User: The target is a DUF397 domain-containing protein from Actinomycetes.

Target sequence: MRENVEFECGRSGEWRVSSFCQPGSCVEVKITPAGVLVRDSKVDAGPVLVFTDEEWIVFIAGVRAGEFDIG

Starting nanobody, numbered sequentially: QVQLVESGGGSVQAGGSLRLSCAASGTINSSYLVGWFRQAPGKEREGVAALYESVGLIYYADSVKGRFTVSLDNAKNTVYLQMNSLKPEDTALYYCAATNSRLFALSDEESYDYWGQGTQVTVSA

Predicted starting complex, target first:
Amino acid sequence: MRENVEFECGRSGEWRVSSFCQPGSCVEVKITPAGVLVRDSKVDAGPVLVFTDEEWIVFIAGVRAGEFDIG
Amino acid sequence: QVQLVESGGGSVQAGGSLRLSCAASGTINSSYLVGWFRQAPGKEREGVAALYESVGLIYYADSVKGRFTVSLDNAKNTVYLQMNSLKPEDTALYYCAATNSRLFALSDEESYDYWGQGTQVTVSA
């Protein structure tokens, strides 16, 4: 098993995708002490956006409330 | 306004080492993405190394991995590029660059807002 789980998830975080994501078509998120990073999984070393913790918390609240549902 | 001035370039034999420095005249800290680019004669400028320390991102071009190291000294407001095991193919004009933009790609020169004038590195066979 993964004795490295705390190293991948712990200090600076790892790039993560939703467990619901289809292979090769994912929003990737990296959570760090200095902000939340977001990128497109389809573009290796592609553009990254940085958000504050507060911005991310509010965004997730909106997601949970269905504010960004496509249909 | 940030101004960047590179130094430390020069001529060296293959296998040698050089350390480039990039002094900033404004505030550059761990919340800046800093990077090094190079342009060889007749070629397009390419990303060499980049560091975004506060979010734990680092980039090295495949051609320099294991030989070059980028670092930032916050106290001295200076970016470094340590270049070891130099090859003739490393001959180029080296540029320091920086940005605090919330949108960036590590090796994409269009992501960087502030640029130095460049310092020449020449590696002889």
């Amino acid at each position: 098993m993964r004795e490295n789980v705390e190293f991948e998830c712990g200090r600076s975080g790892e790039w993560r995708v939703s467990s619901f994501c289809q292979p090769g078509s994912c929003v990737e998120v990296k959570i760090t002490p200095a902000g939340v990073l977001v990128r497109d999984s389809k573009v290796d070393a592609g553009p990254v956006l940085v958000f504050t913790d507060e911005e991310w918390i509010v965004f997730i609240a909106g997601v949970r409330a269905g504010e960004f549902d496509i249909g | 306004q940030v101004q960047l001035v590179e130094s430390g370039g020069g001529s060296v034999q293959a296998g040698g080492s050089l350390r480039l420095s990039c002094a900033a005249s404004g505030t550059i800290n761990s919340s800046y993405l800093v990077g090094w680019f190079r342009q060889a004669p007749g070629k397009e400028r390419e990303g060499v190394a980049a560091l975004y320390e506060s979010v734990g991102l680092i980039y090295y071009a495949d051609s320099v991995k294991g030989r070059f190291t980028v670092s930032l000294d916050n106290a001295k407001n200076t970016v470094y590029l340590q270049m070891n095991s130099l090859k003739p193919e490393d001959t180029a004009l080296y540029y320091c660059a920086a940005t605090n933009s919330r949108l960036f790609a590590l090796s994409d020169e269009e992501s960087y807002d502030y640029w130095g004038q460049g310092t020449q590195v020449t590696v002889s066979a």

Advisor: Every structure here is modeled, and every verdict on binding is a prediction drawn from those models rather than a measurement.

User: In the binder's CDR3 loop, Phe104 packs against target Val48 and Val50 and forms a backbone hydrogen bond with Val48. Does mutating phenylalanine 104 to tyrosine hurt binding?

Advisor: Yes, predicted binding falls sharply. Tyrosine adds only a hydroxyl, but with no reliable pose there are no contacts to explain the drop. The starting design remains the template.

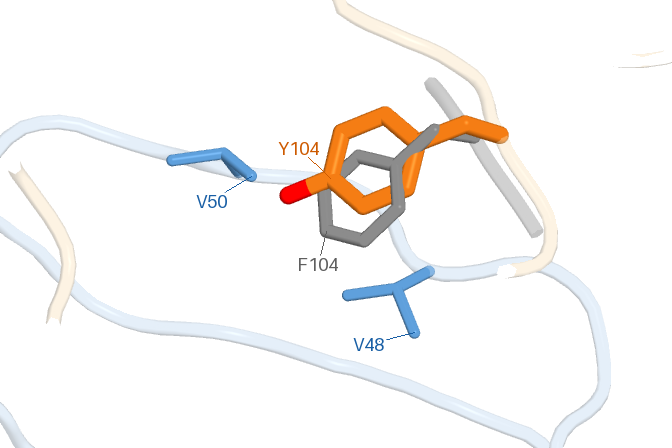
Phenylalanine 104 to tyrosine beside target Val48 and Val50, with the old side chain gray, the new orange and target residues blue. Dashes in these pictures mark polar contacts in a single prediction; a bond that most other predictions lack is treated as absent in the text.

User: Take serine 54 to alanine, leucine 57 to phenylalanine, arginine 102 to histidine and phenylalanine 104 to tryptophan. In CDR2, Ser54 grazes target Thr32 and Ala34, and Leu57 rests on target Lys30 and Leu37. Arg102 hydrogen-bonds to target Val50 and forms a salt bridge with Glu55. Do these mutations strengthen or weaken the complex?

Advisor: They are predicted to weaken it greatly, and the pose is uncertain. Mostly uncharged histidine would struggle to keep the salt bridge, but any of the four could be responsible.

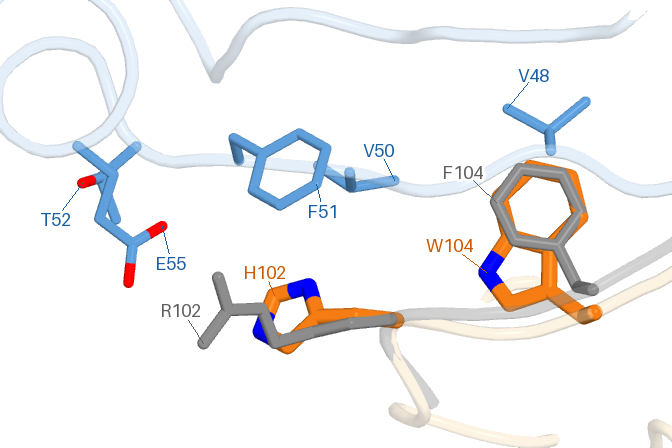
Arginine 102 to histidine and phenylalanine 104 to tryptophan, overlaid on the template's pose near target Val48, Val50 and Glu55.

User: Binder Leu103 packs against target Leu49. With leucine 57 to phenylalanine, leucine 103 to asparagine and phenylalanine 104 to asparagine, does the variant bind more tightly than the template?

Advisor: No, far less tightly, by prediction, with no dependable pose. Polar amides are probably poor partners for the target's greasy Val48, Leu49 and Val50.

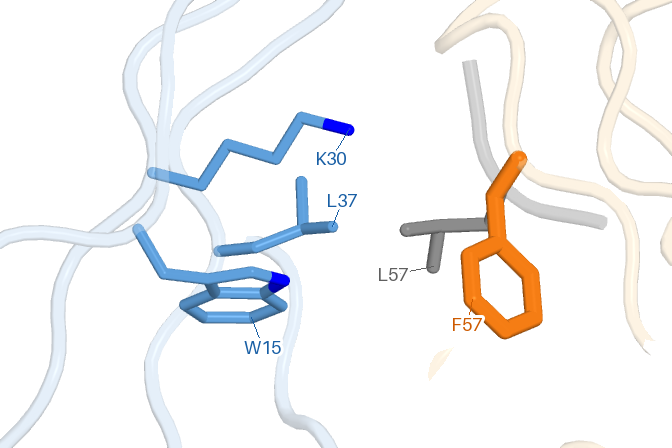
Leucine 57 to phenylalanine, overlaid on the template's pose near target Trp15, Lys30 and Leu37.

User: Binder Ala105 brushes target Ala45, Gly46 and Pro47. Do leucine 57 to isoleucine, phenylalanine 104 to tryptophan and alanine 105 to leucine do anything to binding?

Advisor: Yes, they weaken predicted binding severely. Added bulk may crowd the interface, though the placement is too doubtful to tell.

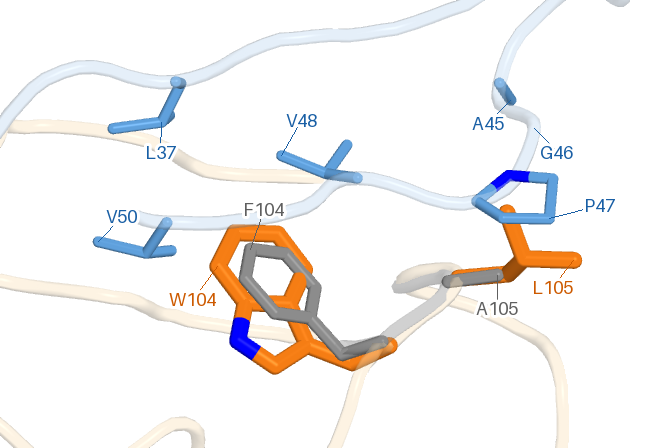
Phenylalanine 104 to tryptophan and alanine 105 to leucine, overlaid on the template's pose near target Pro47, Val48 and Val50.

User: Are leucine 57 to valine, leucine 103 to phenylalanine and phenylalanine 104 to proline, all at packing positions, a gain or a loss?

Advisor: Seemingly a large loss, and the model finds no convincing pose. Proline lacks a backbone NH, which could disrupt pairing with target Val48.

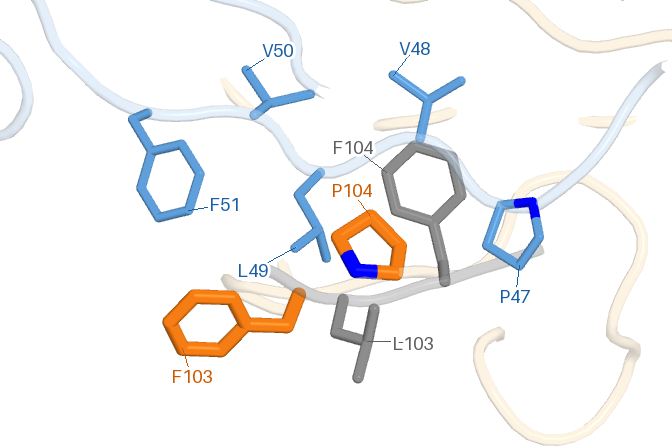
Leucine 103 to phenylalanine and phenylalanine 104 to proline near target Val48, Leu49 and Val50.

User: Claim: with alanine 105 to threonine, at that light contact with target Ala45 through Pro47, the variant and template bind about equally. True or false?

Advisor: False; the variant is predicted to bind better and becomes the template. Thr105 skims the same residues, and binder Arg102 loses a hydrogen bond to target Val50, so the contacts don't explain the gain.

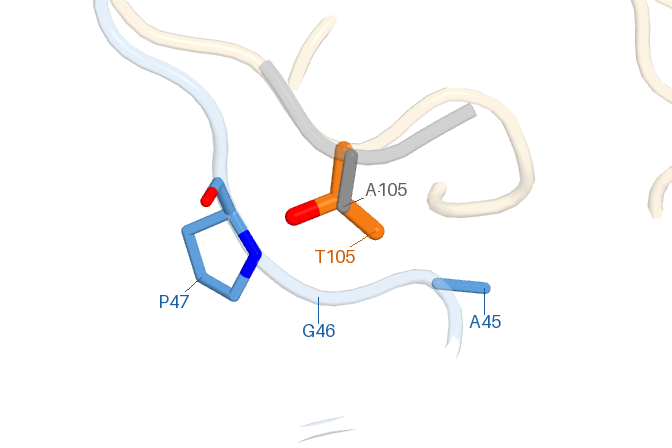
Alanine 105 to threonine beside target Ala45, Gly46 and Pro47.

User: Binder Tyr52, in CDR2, just reaches target Val50. Do tyrosine 52 to isoleucine, leucine 103 to arginine and phenylalanine 104 to valine hurt binding?

Advisor: Yes, badly, in a prediction that leaves the pose unresolved. Placing a charge against target Leu49 and shrinking two aromatics could each contribute.

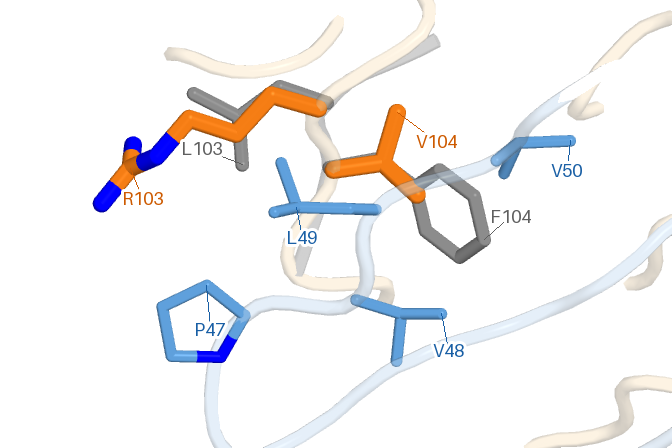
Phenylalanine 104 to valine and leucine 103 to arginine near target Val48, Leu49 and Val50.

User: Ser31 and Leu33, in CDR1, have no stable contact with the target. Do serine 31 to aspartate, leucine 33 to alanine and leucine 103 to isoleucine strengthen or weaken the complex?

Advisor: They weaken the modeled complex greatly, leaving no trustworthy pose. The CDR1 residues might support the binding loops indirectly, but the contacts offer no explanation.

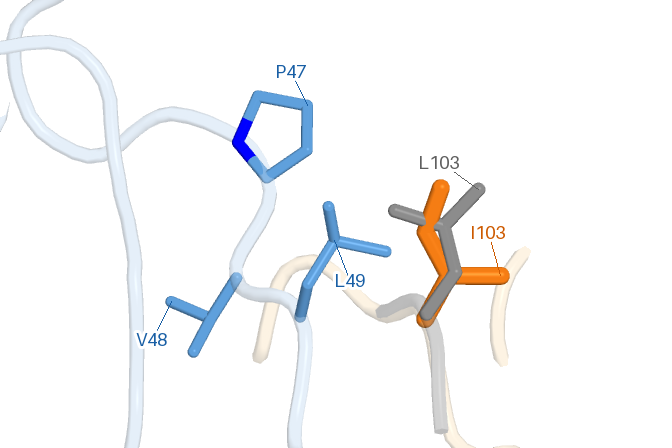
Leucine 103 to isoleucine beside target Pro47, Val48 and Leu49.

User: Serine 54 to alanine, phenylalanine 104 to isoleucine and threonine 105 to glutamate alter two glancing contacts and the ring on the target's valines. Does this variant bind more tightly?

Advisor: No, it is expected to bind less tightly, with an uncertain pose. Losing the ring may cost packing, and glutamate has no obvious charged partner there.

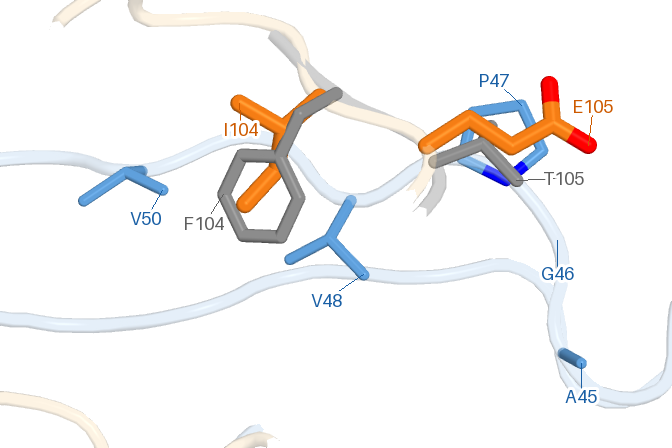
Phenylalanine 104 to isoleucine and threonine 105 to glutamate near target Pro47, Val48 and Val50.

User: Binder Ile58 and Ser101 make no lasting target contact. Do isoleucine 58 to threonine, serine 101 to glycine, phenylalanine 104 to leucine and threonine 105 to leucine affect binding at all?

Advisor: Yes, predicted binding is much weaker and the placement doubtful. Glycine may loosen CDR3 while leucine covers the target's valines less well.

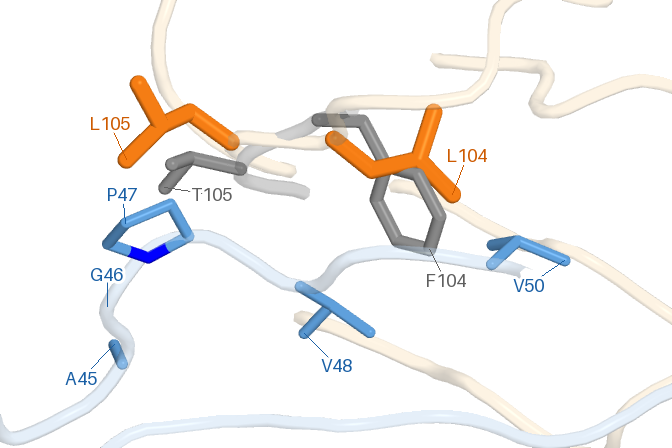
Phenylalanine 104 to leucine and threonine 105 to leucine near target Pro47, Val48 and Val50.

User: Binder Val55 packs on target Leu37, and its backbone hydrogen-bonds to Lys30. Are serine 54 to proline, valine 55 to lysine and arginine 102 to glycine a gain or a loss?

Advisor: A heavy predicted loss, without a settled pose. The new lysine could repel target Lys30, and glycine cannot form a salt bridge with target Glu55.

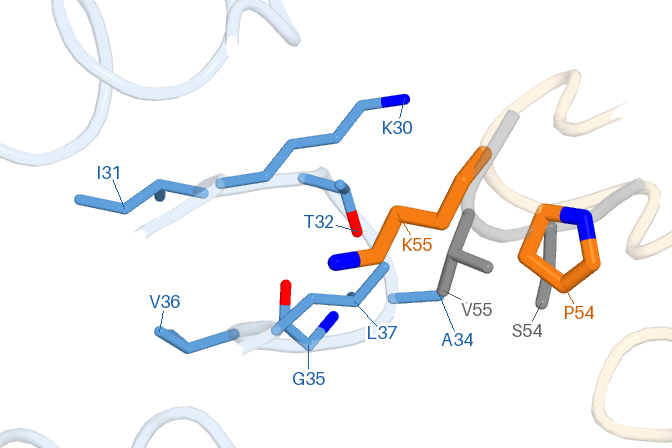
Valine 55 to lysine and serine 54 to proline, overlaid on the template's pose near target Lys30, Ala34 and Leu37.

User: Binder Leu106 has no consistent target contact. Claim: serine 101 to aspartate, leucine 103 to arginine, threonine 105 to serine and leucine 106 to isoleucine leave binding about equal. True or false?

Advisor: False; predicted binding is worse, and the pose unreliable. Arginine again replaces a hydrophobic partner of target Leu49, a plausible but unproven cause.

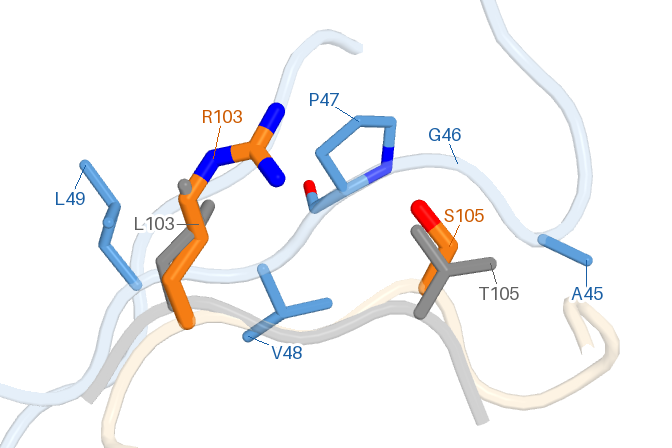
Leucine 103 to arginine and threonine 105 to serine near target Gly46, Pro47 and Leu49.

User: Both Tyr52 and Phe104 touch target Val50. Do tyrosine 52 to phenylalanine and phenylalanine 104 to valine hurt binding?

Advisor: Yes, they are predicted to hurt it. Phe52 packs on target Val50, Leu103 reaches target Pro47, and Arg102 regains its lost hydrogen bond. Val104 keeps the backbone bond but no longer packs on either target valine, which likely outweighs those additions.

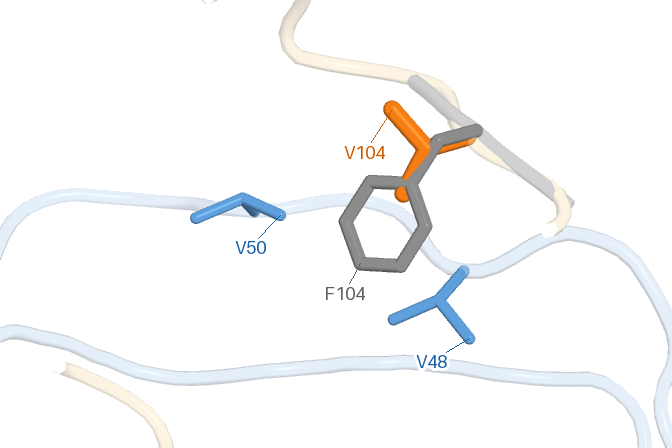
Phenylalanine 104 to valine beside target Val48 and Val50.

User: In the template, Val55 and Leu57 both lean on target Leu37. Do valine 55 to glycine and leucine 57 to glutamate strengthen or weaken the complex?

Advisor: They strengthen the modeled complex, and both carry forward. Both positions release target Leu37, but Gly55 keeps the backbone bond to target Lys30. Glu57 forms a salt bridge with that lysine, and both hydrogen-bonds to and packs on target Trp15. Binder Tyr52 settles against Leu37 and Val50, and Arg102 recovers its second bond to Val50. The charge pairing probably helps, though neither mutation is tested alone.

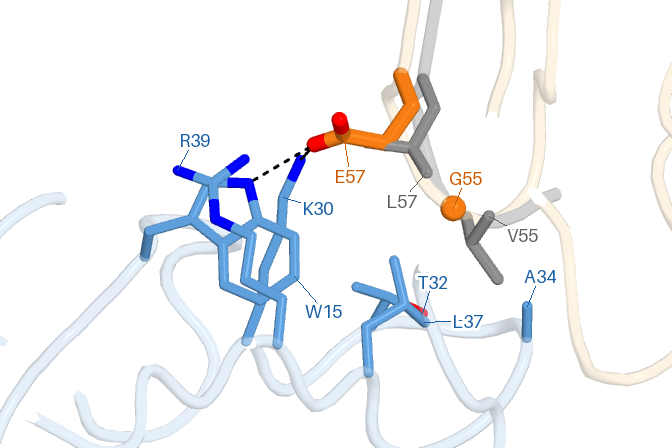
Leucine 57 to glutamate and valine 55 to glycine near target Trp15, Lys30 and Leu37.

User: Gly55 touches the target only through its backbone, while Arg102 now packs on and hydrogen-bonds to target Val50. With glycine 55 to isoleucine and arginine 102 to lysine, is binding tighter?

Advisor: No, it is predicted to be far weaker. Ile55 and Glu57 pack on target Leu37 and Thr105 on target Gly46, but Tyr52 loses its packing, and Lys102 retains only the backbone pairing with Val50. Isoleucine may displace Tyr52, and lysine seems to replace arginine's charge without its contacts.

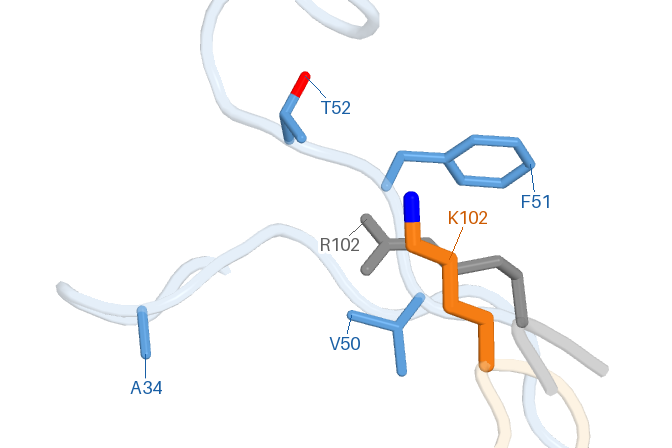
Arginine 102 to lysine near target Ala34, Val50 and Phe51.

User: Ser54 now packs on target Ala34 and pairs with its backbone; Ser101, Leu103 and Phe104 sit as before. Do serine 54 to glycine, serine 101 to proline, leucine 103 to isoleucine and phenylalanine 104 to tyrosine do anything to binding?

Advisor: Yes, they strengthen predicted binding, giving a new template. Gly54 adds a backbone bond to target Thr32, Pro101 grazes target Val50, and Ile103 packs on target Pro47 and Leu49, although Tyr52 slips off Leu37 and Val50. Proline may also stiffen CDR3, but the credit cannot be divided. Tyr104 keeps phenylalanine's contacts, so its earlier failure apparently depends on context.

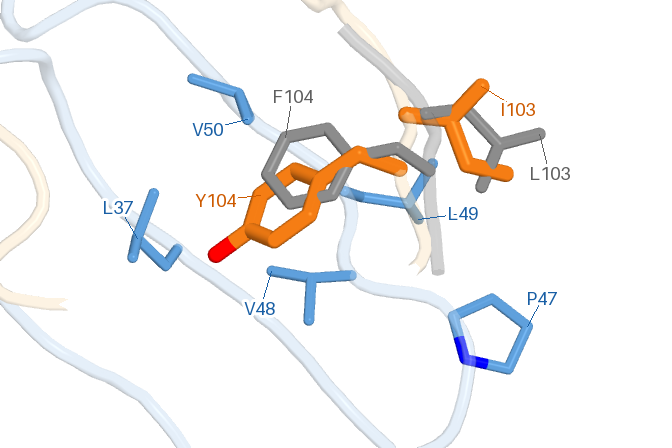
Phenylalanine 104 to tyrosine and leucine 103 to isoleucine near target Pro47, Val48, Leu49 and Val50.

User: Tyr52 now rests on target Ala34. Is tyrosine 52 to phenylalanine a gain or a loss?

Advisor: Seemingly neither; the prediction is a wash, so the template stays. Phe52 packs on the same alanine, suggesting the hydroxyl contributes little.

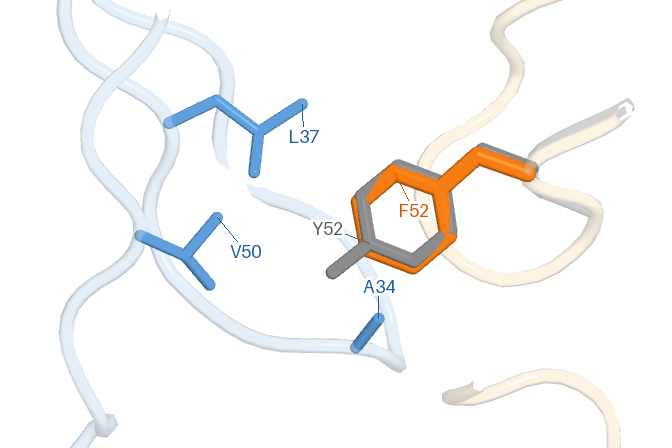
Tyrosine 52 to phenylalanine near target Ala34, Leu37 and Val50.

User: Thr105 still only skims the target, and Leu106 stays clear. Claim: tyrosine 52 to phenylalanine, threonine 105 to valine and leucine 106 to tryptophan together leave binding about equal. True or false?

Advisor: False; predicted binding improves, and all three carry forward. Phe52 packs on target Ala34, Leu37 and Val50, Val105 packs on target Pro47, and Trp106 makes no persistent contact. Since Phe52 alone is neutral, the gain seems to need at least one CDR3 mutation. Trading threonine's hydroxyl for a methyl plausibly suits the nonpolar proline ring.

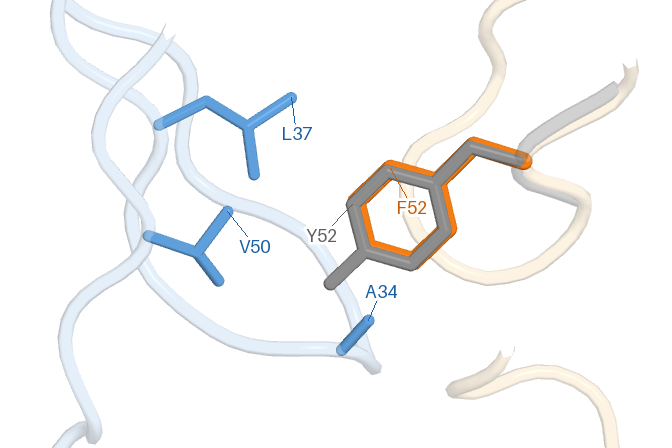
Tyrosine 52 to phenylalanine near target Ala34, Leu37 and Val50, with the old binder overlaid on the new pose.

User: Gly54 hydrogen-bonds through its backbone to target Thr32 and Ala34. Does glycine 54 to aspartate hurt binding?

Advisor: No, predicted binding is essentially unchanged, and the template keeps glycine. Asp54 retains both bonds and adds packing on target Pro33 and Ala34, so the backbone probably matters most here.

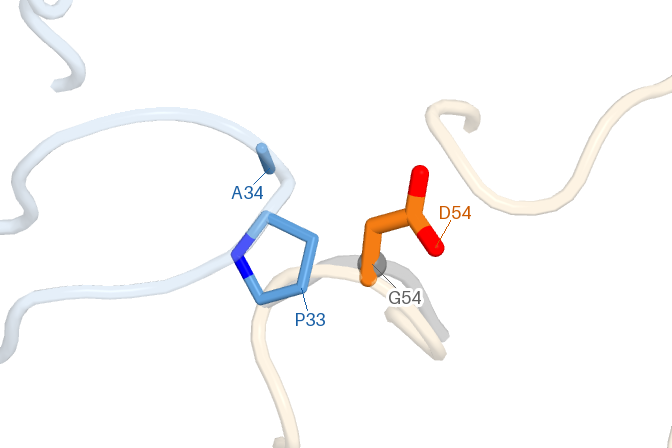
Glycine 54 to aspartate beside target Pro33 and Ala34.

User: Which design is best overall, and what does this target want?

Advisor: The best is the current template, with a confidently modeled interface and far better predicted binding than the start.

Final sequence: QVQLVESGGGSVQAGGSLRLSCAASGTINSSYLVGWFRQAPGKEREGVAALFEGGGEIYYADSVKGRFTVSLDNAKNTVYLQMNSLKPEDTALYYCAATNPRIYVWSDEESYDYWGQGTQVTVSA

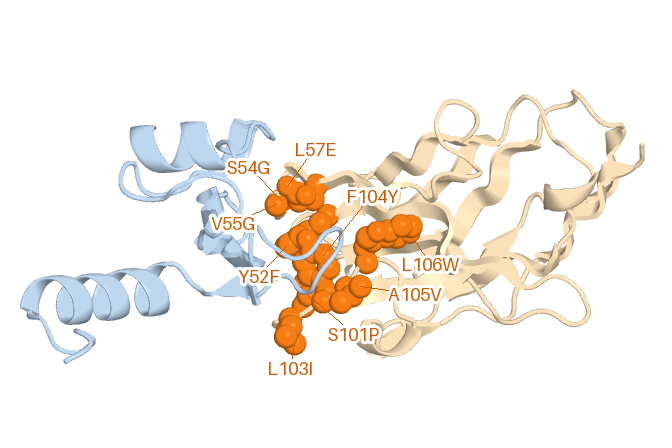
The final complex, target pale blue and binder pale orange, with side chains that differ from the start as orange spheres.

The predictions favor a CDR3 that pairs with the backbone of target Val48 and Val50 through binder positions 104 and 102. They favor arginine at 102, although its early salt bridge does not persist, and an aromatic at 104, either phenylalanine or, in the later setting, tyrosine. Compact hydrophobic residues, Ile103 and Val105, cover target Leu49 and Pro47.

In CDR2, they favor Phe52 against target Ala34, Leu37 and Val50, and glycines at 54 through 56, whose backbones bond to target Ser12, Lys30, Thr32 and Ala34; position 54 also tolerates aspartate. Glu57 supplies a negative charge beside target Lys30 and Trp15.

They disfavor polar or charged residues at 103, nonaromatic residues or tryptophan at 104, large side chains at 55 and replacing Arg102, though each of these warnings comes from variants with several mutations.